Engineer: The target is a bacterial peptide deformylase: MAALKIVELGEPVLRQQCRKVTVINKKIKKLLDGMRETMYRSNGVGLAAPQVGVSKRIVVVDVGKGVWELINPEIVFQEGEEMGVEGCLSIPGVAGEVNRAARVRVRALDRQGRQQVITAEGLGARALQHEIDHLDGILFIDRAVKIGRQES
The starting design is this nanobody: QVQLVESGGGLVQAGGSLRLACIASGRTSSIYVVAWFRQAPGKEREFVAAIRWSSGRTYYGESVKGRFTISRDNAKNTVYLQMNRLKPEDTAVYFCAATAGFNRPSTPSSFYQFWGQGTQVTVSS

Predicted complex (target, then binder):
Amino acid sequence: MAALKIVELGEPVLRQQCRKVTVINKKIKKLLDGMRETMYRSNGVGLAAPQVGVSKRIVVVDVGKGVWELINPEIVFQEGEEMGVEGCLSIPGVAGEVNRAARVRVRALDRQGRQQVITAEGLGARALQHEIDHLDGILFIDRAVKIGRQES
Amino acid sequence: QVQLVESGGGLVQAGGSLRLACIASGRTSSIYVVAWFRQAPGKEREFVAAIRWSSGRTYYGESVKGRFTISRDNAKNTVYLQMNRLKPEDTAVYFCAATAGFNRPSTPSSFYQFWGQGTQVTVSS
Repeated sequence: MAALKIVELGEPVLRQQCRKVTVINKKIKKLLDGMRETMYRSNGVGLAAPQVGVSKRIVVVDVGKGVWELINPEIVFQEGEEMGVEGCLSIPGVAGEVNRAARVRVRALDRQGRQQVITAEGLGARALQHEIDHLDGILFIDRAVKIGRQES
Repeated sequence: QVQLVESGGGLVQAGGSLRLACIASGRTSSIYVVAWFRQAPGKEREFVAAIRWSSGRTYYGESVKGRFTISRDNAKNTVYLQMNRLKPEDTAVYFCAATAGFNRPSTPSSFYQFWGQGTQVTVSS
């Protein structure tokens, strides 16, 4: 699958409430494939569908232990807090310090429409919260307590 | 809630090699990037190398590219810096640093939240 174009801050889709997926068809599965490819080519740890111009509740996350493909994800439990540094493929050159729950449990569908429950902590918990925020039009800069430019 | 401990510093002749280790403890599941910085007397802290904890992708400062290699052993929560073809100008205190969260590895030290105590590397002529 070809990589998808990543939209950047200023595009309206990044600020929309994404719609739930009601049918998991070939288009949704192809979107998942494209999102995974785009995430990996961009050296990201996660990607949300609005970041590729699609206003649907779909995220992918891989913090180094294999990919999570999450359709209609919902955080059903969260615990603790942890400060960490975040960046976003849609806001290049910017980093910020963001407080997140240290542990989360997320309920979602996989690409076959089966229910999955993911419990994550640390980087995984952070990535899931960051990507799920995108589905509600929330960017990390909205939550950051300190923002700075990041030079490569 | 991440603690970093460096080891492996010492005195070495120019042209020689040295291997530093950085052992991480605490909430290591939160670590995104581990980096080495160095500081010689009277100079600003300089970025040396960085590695993404999970993926193993590496980044190097221009002054060490081709001579130094950063690597990881996540089972031991350890990052190594193999320093080859050492020069007197490599003499410095070497610091291990880590950031929790995710962004591209960054050369400004201000983006790193956790720091070790430093280990001295001295390269004699």
How does it sit?

Analyst: Nothing here has been made or assayed; structures and outcomes alike are computed. With each chain numbered sequentially, the binder's CDR3 places Phe102 among target Val45, Glu86, Leu123, Arg126, Ala127 and His130. CDR1 meets target Glu82 and Leu123, while CDR2 reaches target Asn43 and Val63.

Engineer: Binder Arg52 lies against target Asn43 and hydrogen-bonds to its backbone. True or false: arginine 52 to tryptophan strengthens predicted binding.

Analyst: False; predicted binding weakens, and the variant has no reliable pose. A rigid ring probably cannot copy arginine's flexible reach.

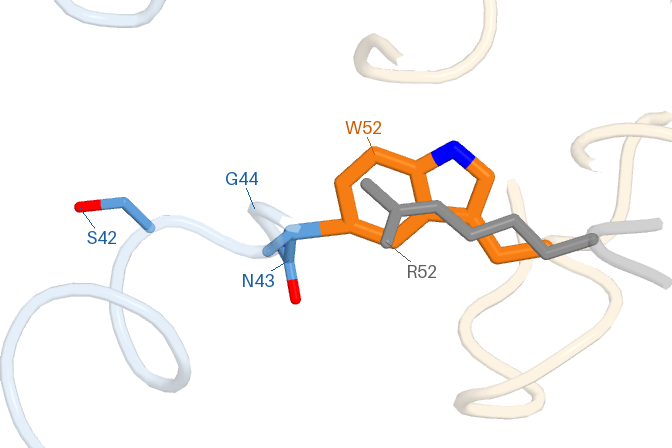
Arginine 52 to tryptophan near Asn43, with the old side chain gray, the new one orange and target residues blue. Each close-up shows one of several predicted models, with close polar atoms joined by dashes; some don't hold up in repeat predictions, and the text doesn't count them.

Engineer: Ser30 hydrogen-bonds to target Glu82, and Phe111 rests on target Ala95 and Gln150. Can I order serine 30 to glycine with phenylalanine 111 to serine without losing binding?

Analyst: No, predicted binding drops, and the placement is uncertain. Losing either the hydroxyl or the ring could be responsible.

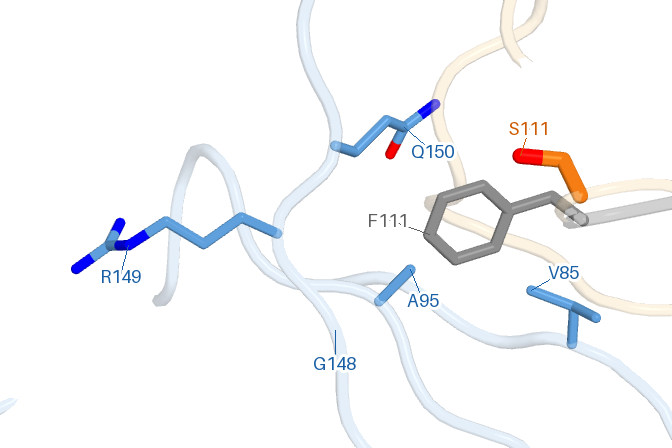
Phenylalanine 111 to serine, overlaid on the earlier pose near target Ala95 and Gln150.

Engineer: Ser110 has no lasting target contact. Could serine 110 to glutamate tighten the hold?

Analyst: Yes, the modelled hold is tighter, making this the working design. Glu110 grazes target Glu97 and Lys146, while binder Thr107 and Pro108 gain contact with target Gln150. Attraction to the lysine or a resettled loop may help.

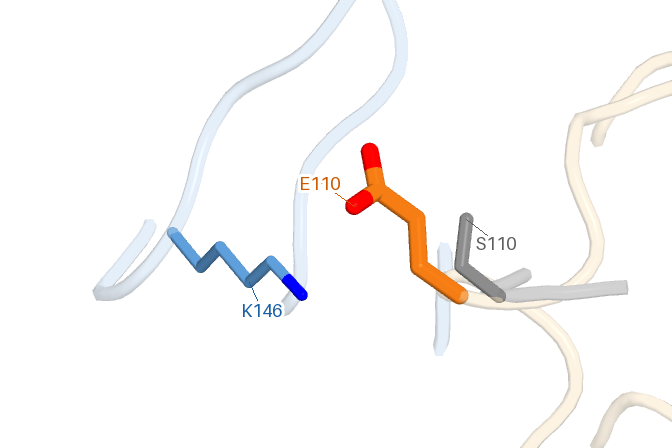
Serine 110 to glutamate beside target Lys146.

Engineer: Ser30 still bonds to target Glu82. True or false: serine 30 to lysine strengthens predicted binding.

Analyst: False; predicted binding is far weaker, with no dependable pose. The charges look complementary, but this spot may need a short hydrogen-bond donor.

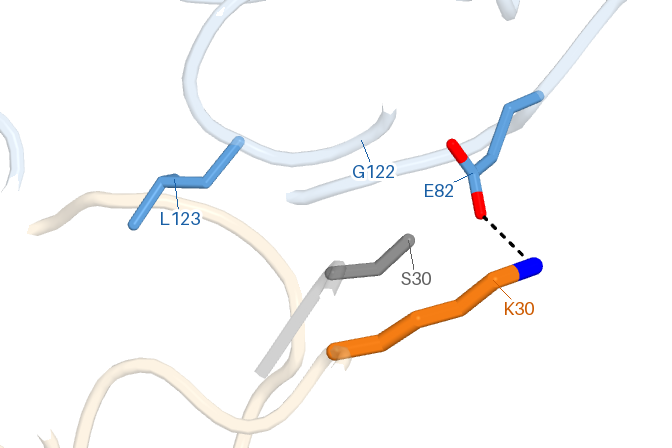
Serine 30 to lysine near target Glu82 and Leu123.

Engineer: Phe102 fills its pocket and makes backbone hydrogen bonds with target Val85 and Gly87. Is phenylalanine 102 to histidine safe to order?

Analyst: No, computed binding falls sharply, and no convincing pose emerges. A smaller, more polar ring probably suits the pocket's nonpolar parts poorly.

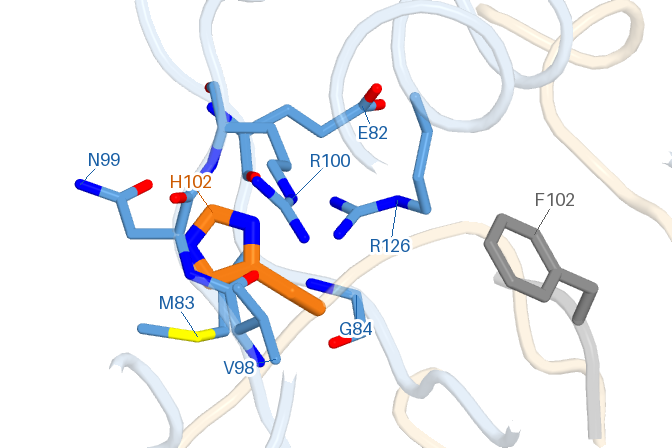
Phenylalanine 102 to histidine, overlaid on the earlier pose with target Glu82, Met83, Gly84 and Arg126.

Engineer: Phe111 now lies on target Val85, Ala95 and Gly148. Could phenylalanine 111 to leucine give a tighter hold?

Analyst: No, the predicted hold is looser. Leu111 only brushes Val85 and Ala95, and binder Pro108 leaves target Gln150. Leucine seems too small to cover this patch.

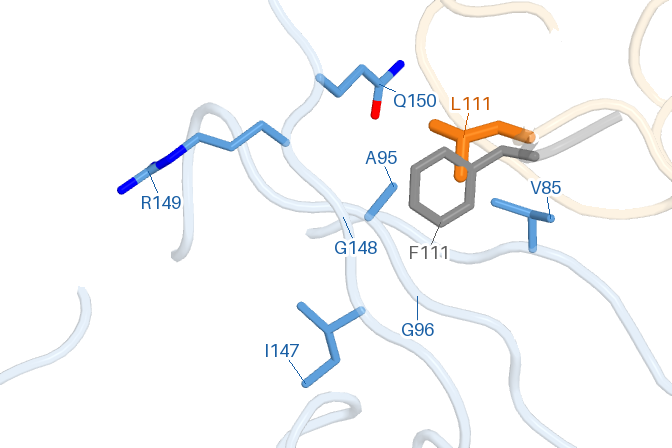
Phenylalanine 111 to leucine near target Val85, Ala95 and Gly148.

Engineer: At that same patch, true or false: phenylalanine 111 to tryptophan strengthens predicted binding.

Analyst: True, predicted binding improves, and the working design takes it. Trp111 keeps phenylalanine's partners and adds target Lys146. Binder Pro108 leaves Gln150 here too, so the broader ring likely explains the difference.

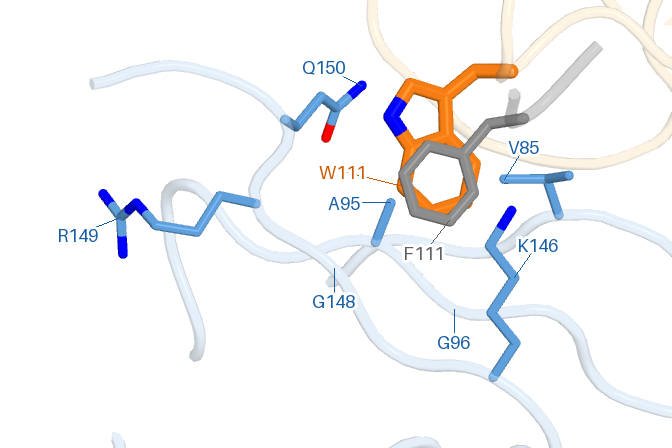
Phenylalanine 111 to tryptophan against target Val85, Ala95, Lys146 and Gly148.

Engineer: Pro105 makes no consistent target contact. Can I order proline 105 to lysine without losing binding?

Analyst: No, binding is expected to drop. Lys105 and Trp111 both meet target Gln150, but binder Gln113 loses its hydrogen bond to the backbone of target Met83. Removing proline may loosen the loop.

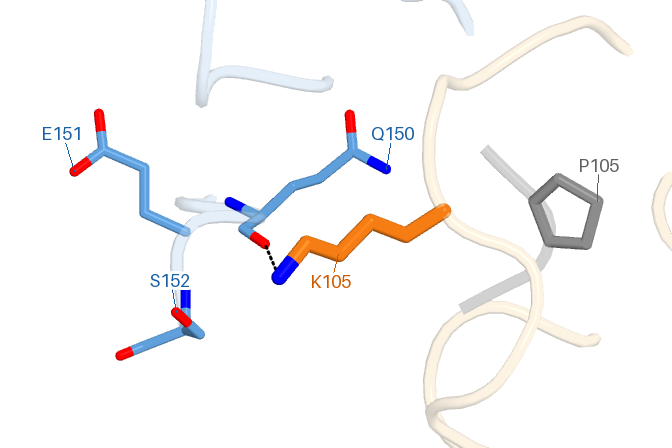
Proline 105 to lysine near target Gln150, Glu151 and Ser152.

Engineer: Phe102 still sits between target Val45, Leu123 and His130. Could phenylalanine 102 to arginine tighten the hold?

Analyst: No, the modelled hold is much looser, and the pose is unresolved. Burying a charge is probably costly, even beside target Glu86.

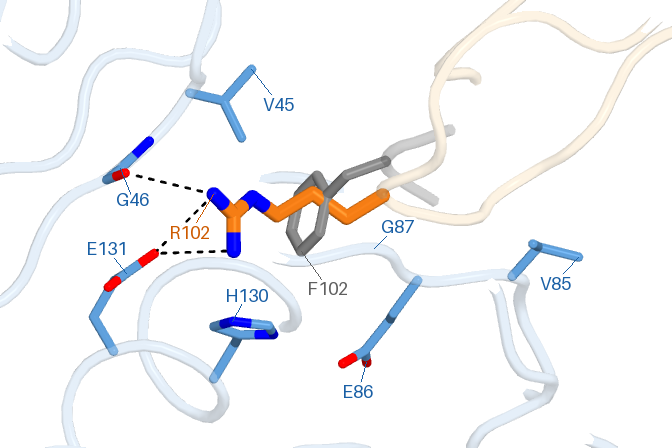
Phenylalanine 102 to arginine near target Val45, Glu86 and His130.

Engineer: Tyr32 leans on target Val45 and Leu123. True or false: tyrosine 32 to leucine strengthens predicted binding.

Analyst: False; predicted binding is far weaker, without a trustworthy pose. Those residues also border binder Phe102, so tyrosine's ring may help close that pocket.

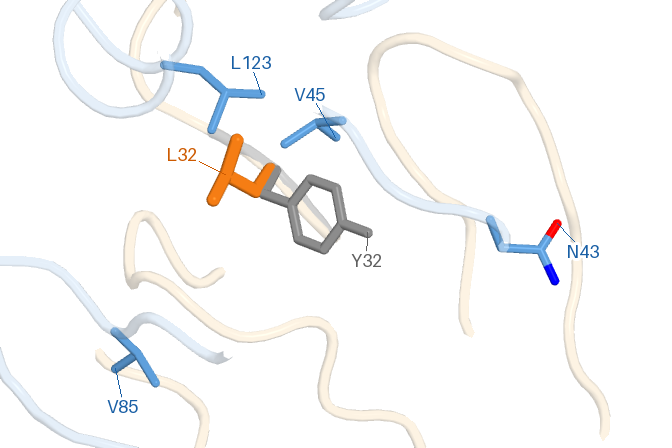
Tyrosine 32 to leucine, overlaid on the earlier pose near target Val45 and Leu123.

Engineer: Arg52 bonds to the backbone of target Asn43, and Ala100 pairs backbones with target Val85. Can I safely order arginine 52 to leucine with alanine 100 to aspartate?

Analyst: No, computed binding drops steeply, with no settled placement. Leucine's side chain cannot hydrogen-bond, and aspartate may disturb the backbone pairing; their shares are unknown.

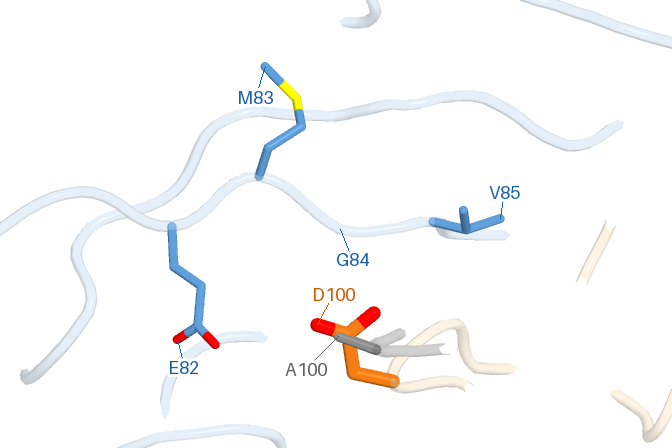
Alanine 100 to aspartate near target Gly84 and Val85.

Engineer: Arg27 forms a salt bridge with target Glu82, and Phe102 occupies its pocket. Could arginine 27 to lysine with phenylalanine 102 to valine tighten the hold?

Analyst: No, the predicted hold is far looser. Lys27 hardly reaches Glu82, Val102 loses target His130 and the Gly87 bond, and binder Ala100 unpairs from target Val85. Both replacements are shorter, and either could matter.

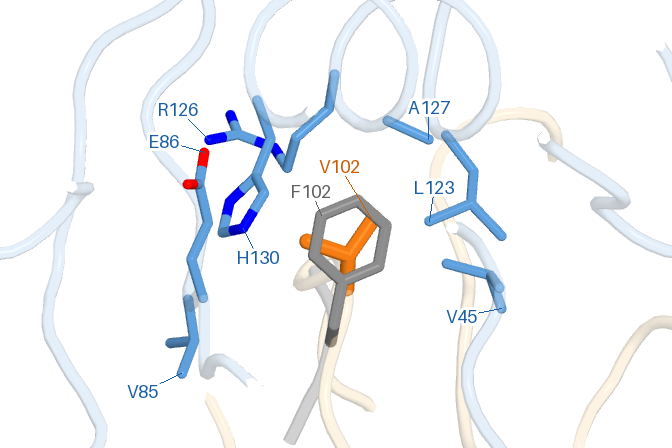
Phenylalanine 102 to valine among target Val45, Leu123 and His130.

Engineer: Ser54 bonds to the backbone of target Val63, while Pro108 has no stable contact. True or false: serine 54 to glycine with proline 108 to threonine strengthens predicted binding.

Analyst: True, predicted binding improves, and both join the working design. Gly54 skims target Val63 and Gly64, Thr108 stays clear, and binder Asn103 settles against target Gln150. These contacts don't clearly explain the gain or assign credit.

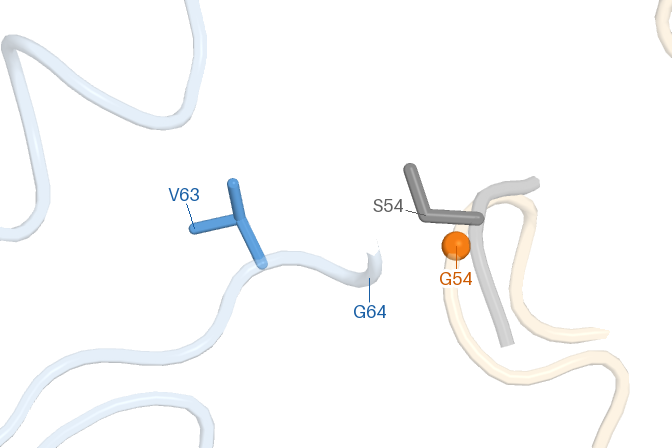
Serine 54 to glycine beside target Val63 and Gly64.

Engineer: Val33 has no regular contact, while Asn103 touches target Val85 and hydrogen-bonds to target Gln150. Can I order valine 33 to alanine with asparagine 103 to glycine without losing binding?

Analyst: No, binding is expected to fall. Neither new residue engages the target, and binder Gln113 releases target Met83 and Val85. Losing asparagine's contacts is a plausible cause, though Val33 might support the fold.

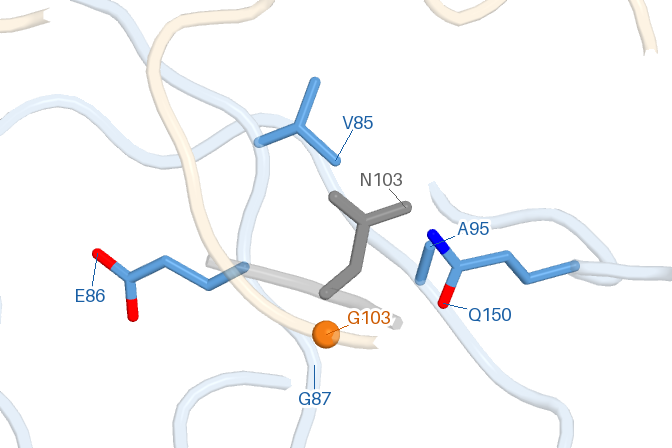
Asparagine 103 to glycine near target Val85 and Gln150.

Engineer: Thr99 brushes target Val85, and Pro105 now brushes target Gln150. Could threonine 99 to leucine with proline 105 to lysine tighten the hold?

Analyst: Yes, the modelled hold tightens, and the working design keeps both. Leu99 still only brushes Val85. Lys105's backbone takes over the Gln150 bond from binder Arg104, which now rests on target Leu89. Trp111 leaves target Lys146, and Gln113 loses its bond to target Met83. Lys105 alone fared worse earlier, so Leu99 or the intervening replacements may change how the loop sits.

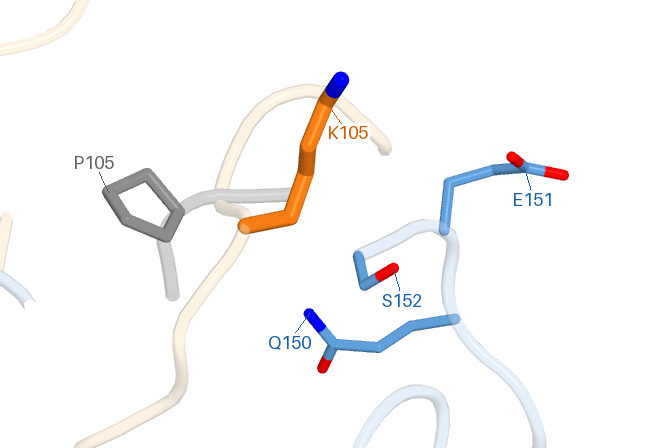
Proline 105 to lysine beside target Gln150, Glu151 and Ser152.

Engineer: Gly101 lightly touches target Val85, Leu123 and Arg126. True or false: glycine 101 to arginine strengthens predicted binding.

Analyst: False; predicted binding is much weaker, and the pose is unreliable. A long, positive side chain probably crowds this spot and repels Arg126.

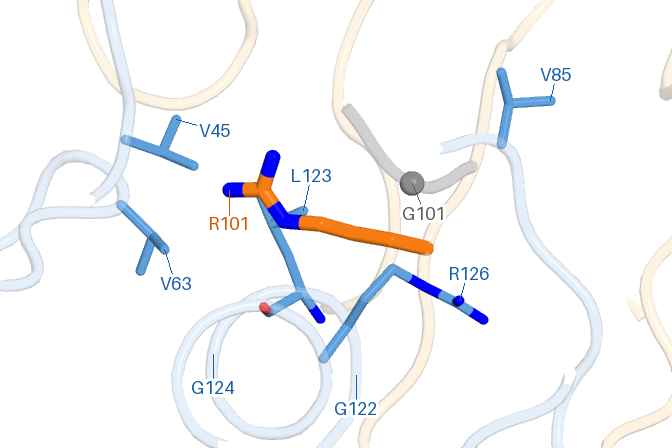
Glycine 101 to arginine, overlaid on the earlier pose near target Val85, Leu123 and Arg126.

Engineer: Ser29 rests on target Glu121 and pairs backbones with target Leu123. Is serine 29 to tyrosine safe to order?

Analyst: No, computed binding drops. Tyr29 keeps both contacts and adds target Gly122, so the contacts leave the decline unexplained.

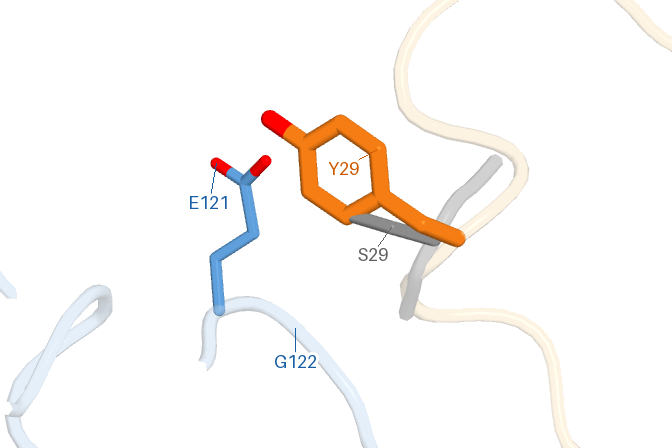
Serine 29 to tyrosine beside target Glu121 and Gly122.

Engineer: Which design comes out best?

Analyst: The one carrying Gly54, Leu99, Lys105, Thr108, Glu110 and Trp111: QVQLVESGGGLVQAGGSLRLACIASGRTSSIYVVAWFRQAPGKEREFVAAIRWGSGRTYYGESVKGRFTISRDNAKNTVYLQMNRLKPEDTAVYFCAALAGFNRKSTTSEWYQFWGQGTQVTVSS
It is predicted to bind far better than the start, with a confidently modelled interface.

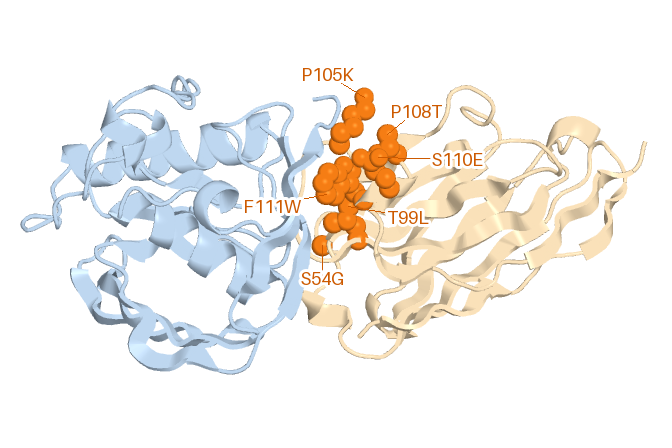
The final complex, with the target pale blue, the binder pale orange and side chains differing from the start as orange spheres.

Engineer: What does this target want from a binder?

Analyst: The predictions favor phenylalanine at binder position 102, filling the pocket around target Val45, Leu123 and His130, with Tyr32 alongside. They favor small residues at 100 and 101, where CDR3 runs along target Val85, and a broad aromatic at 111 over target Val85, Ala95 and Gly148.

Around that core, they favor Arg27 and Ser30 facing target Glu82, Arg52 at target Asn43, Asn103 at target Gln150, and Glu110 near target Lys146, though the support for Arg27, Ala100 and Asn103 comes from paired replacements. They disfavor polar or charged residues at 102, leucine at 32 or 111, and added bulk at 29, 30 or 101. Lysine at 105 appears to depend on the rest of the design.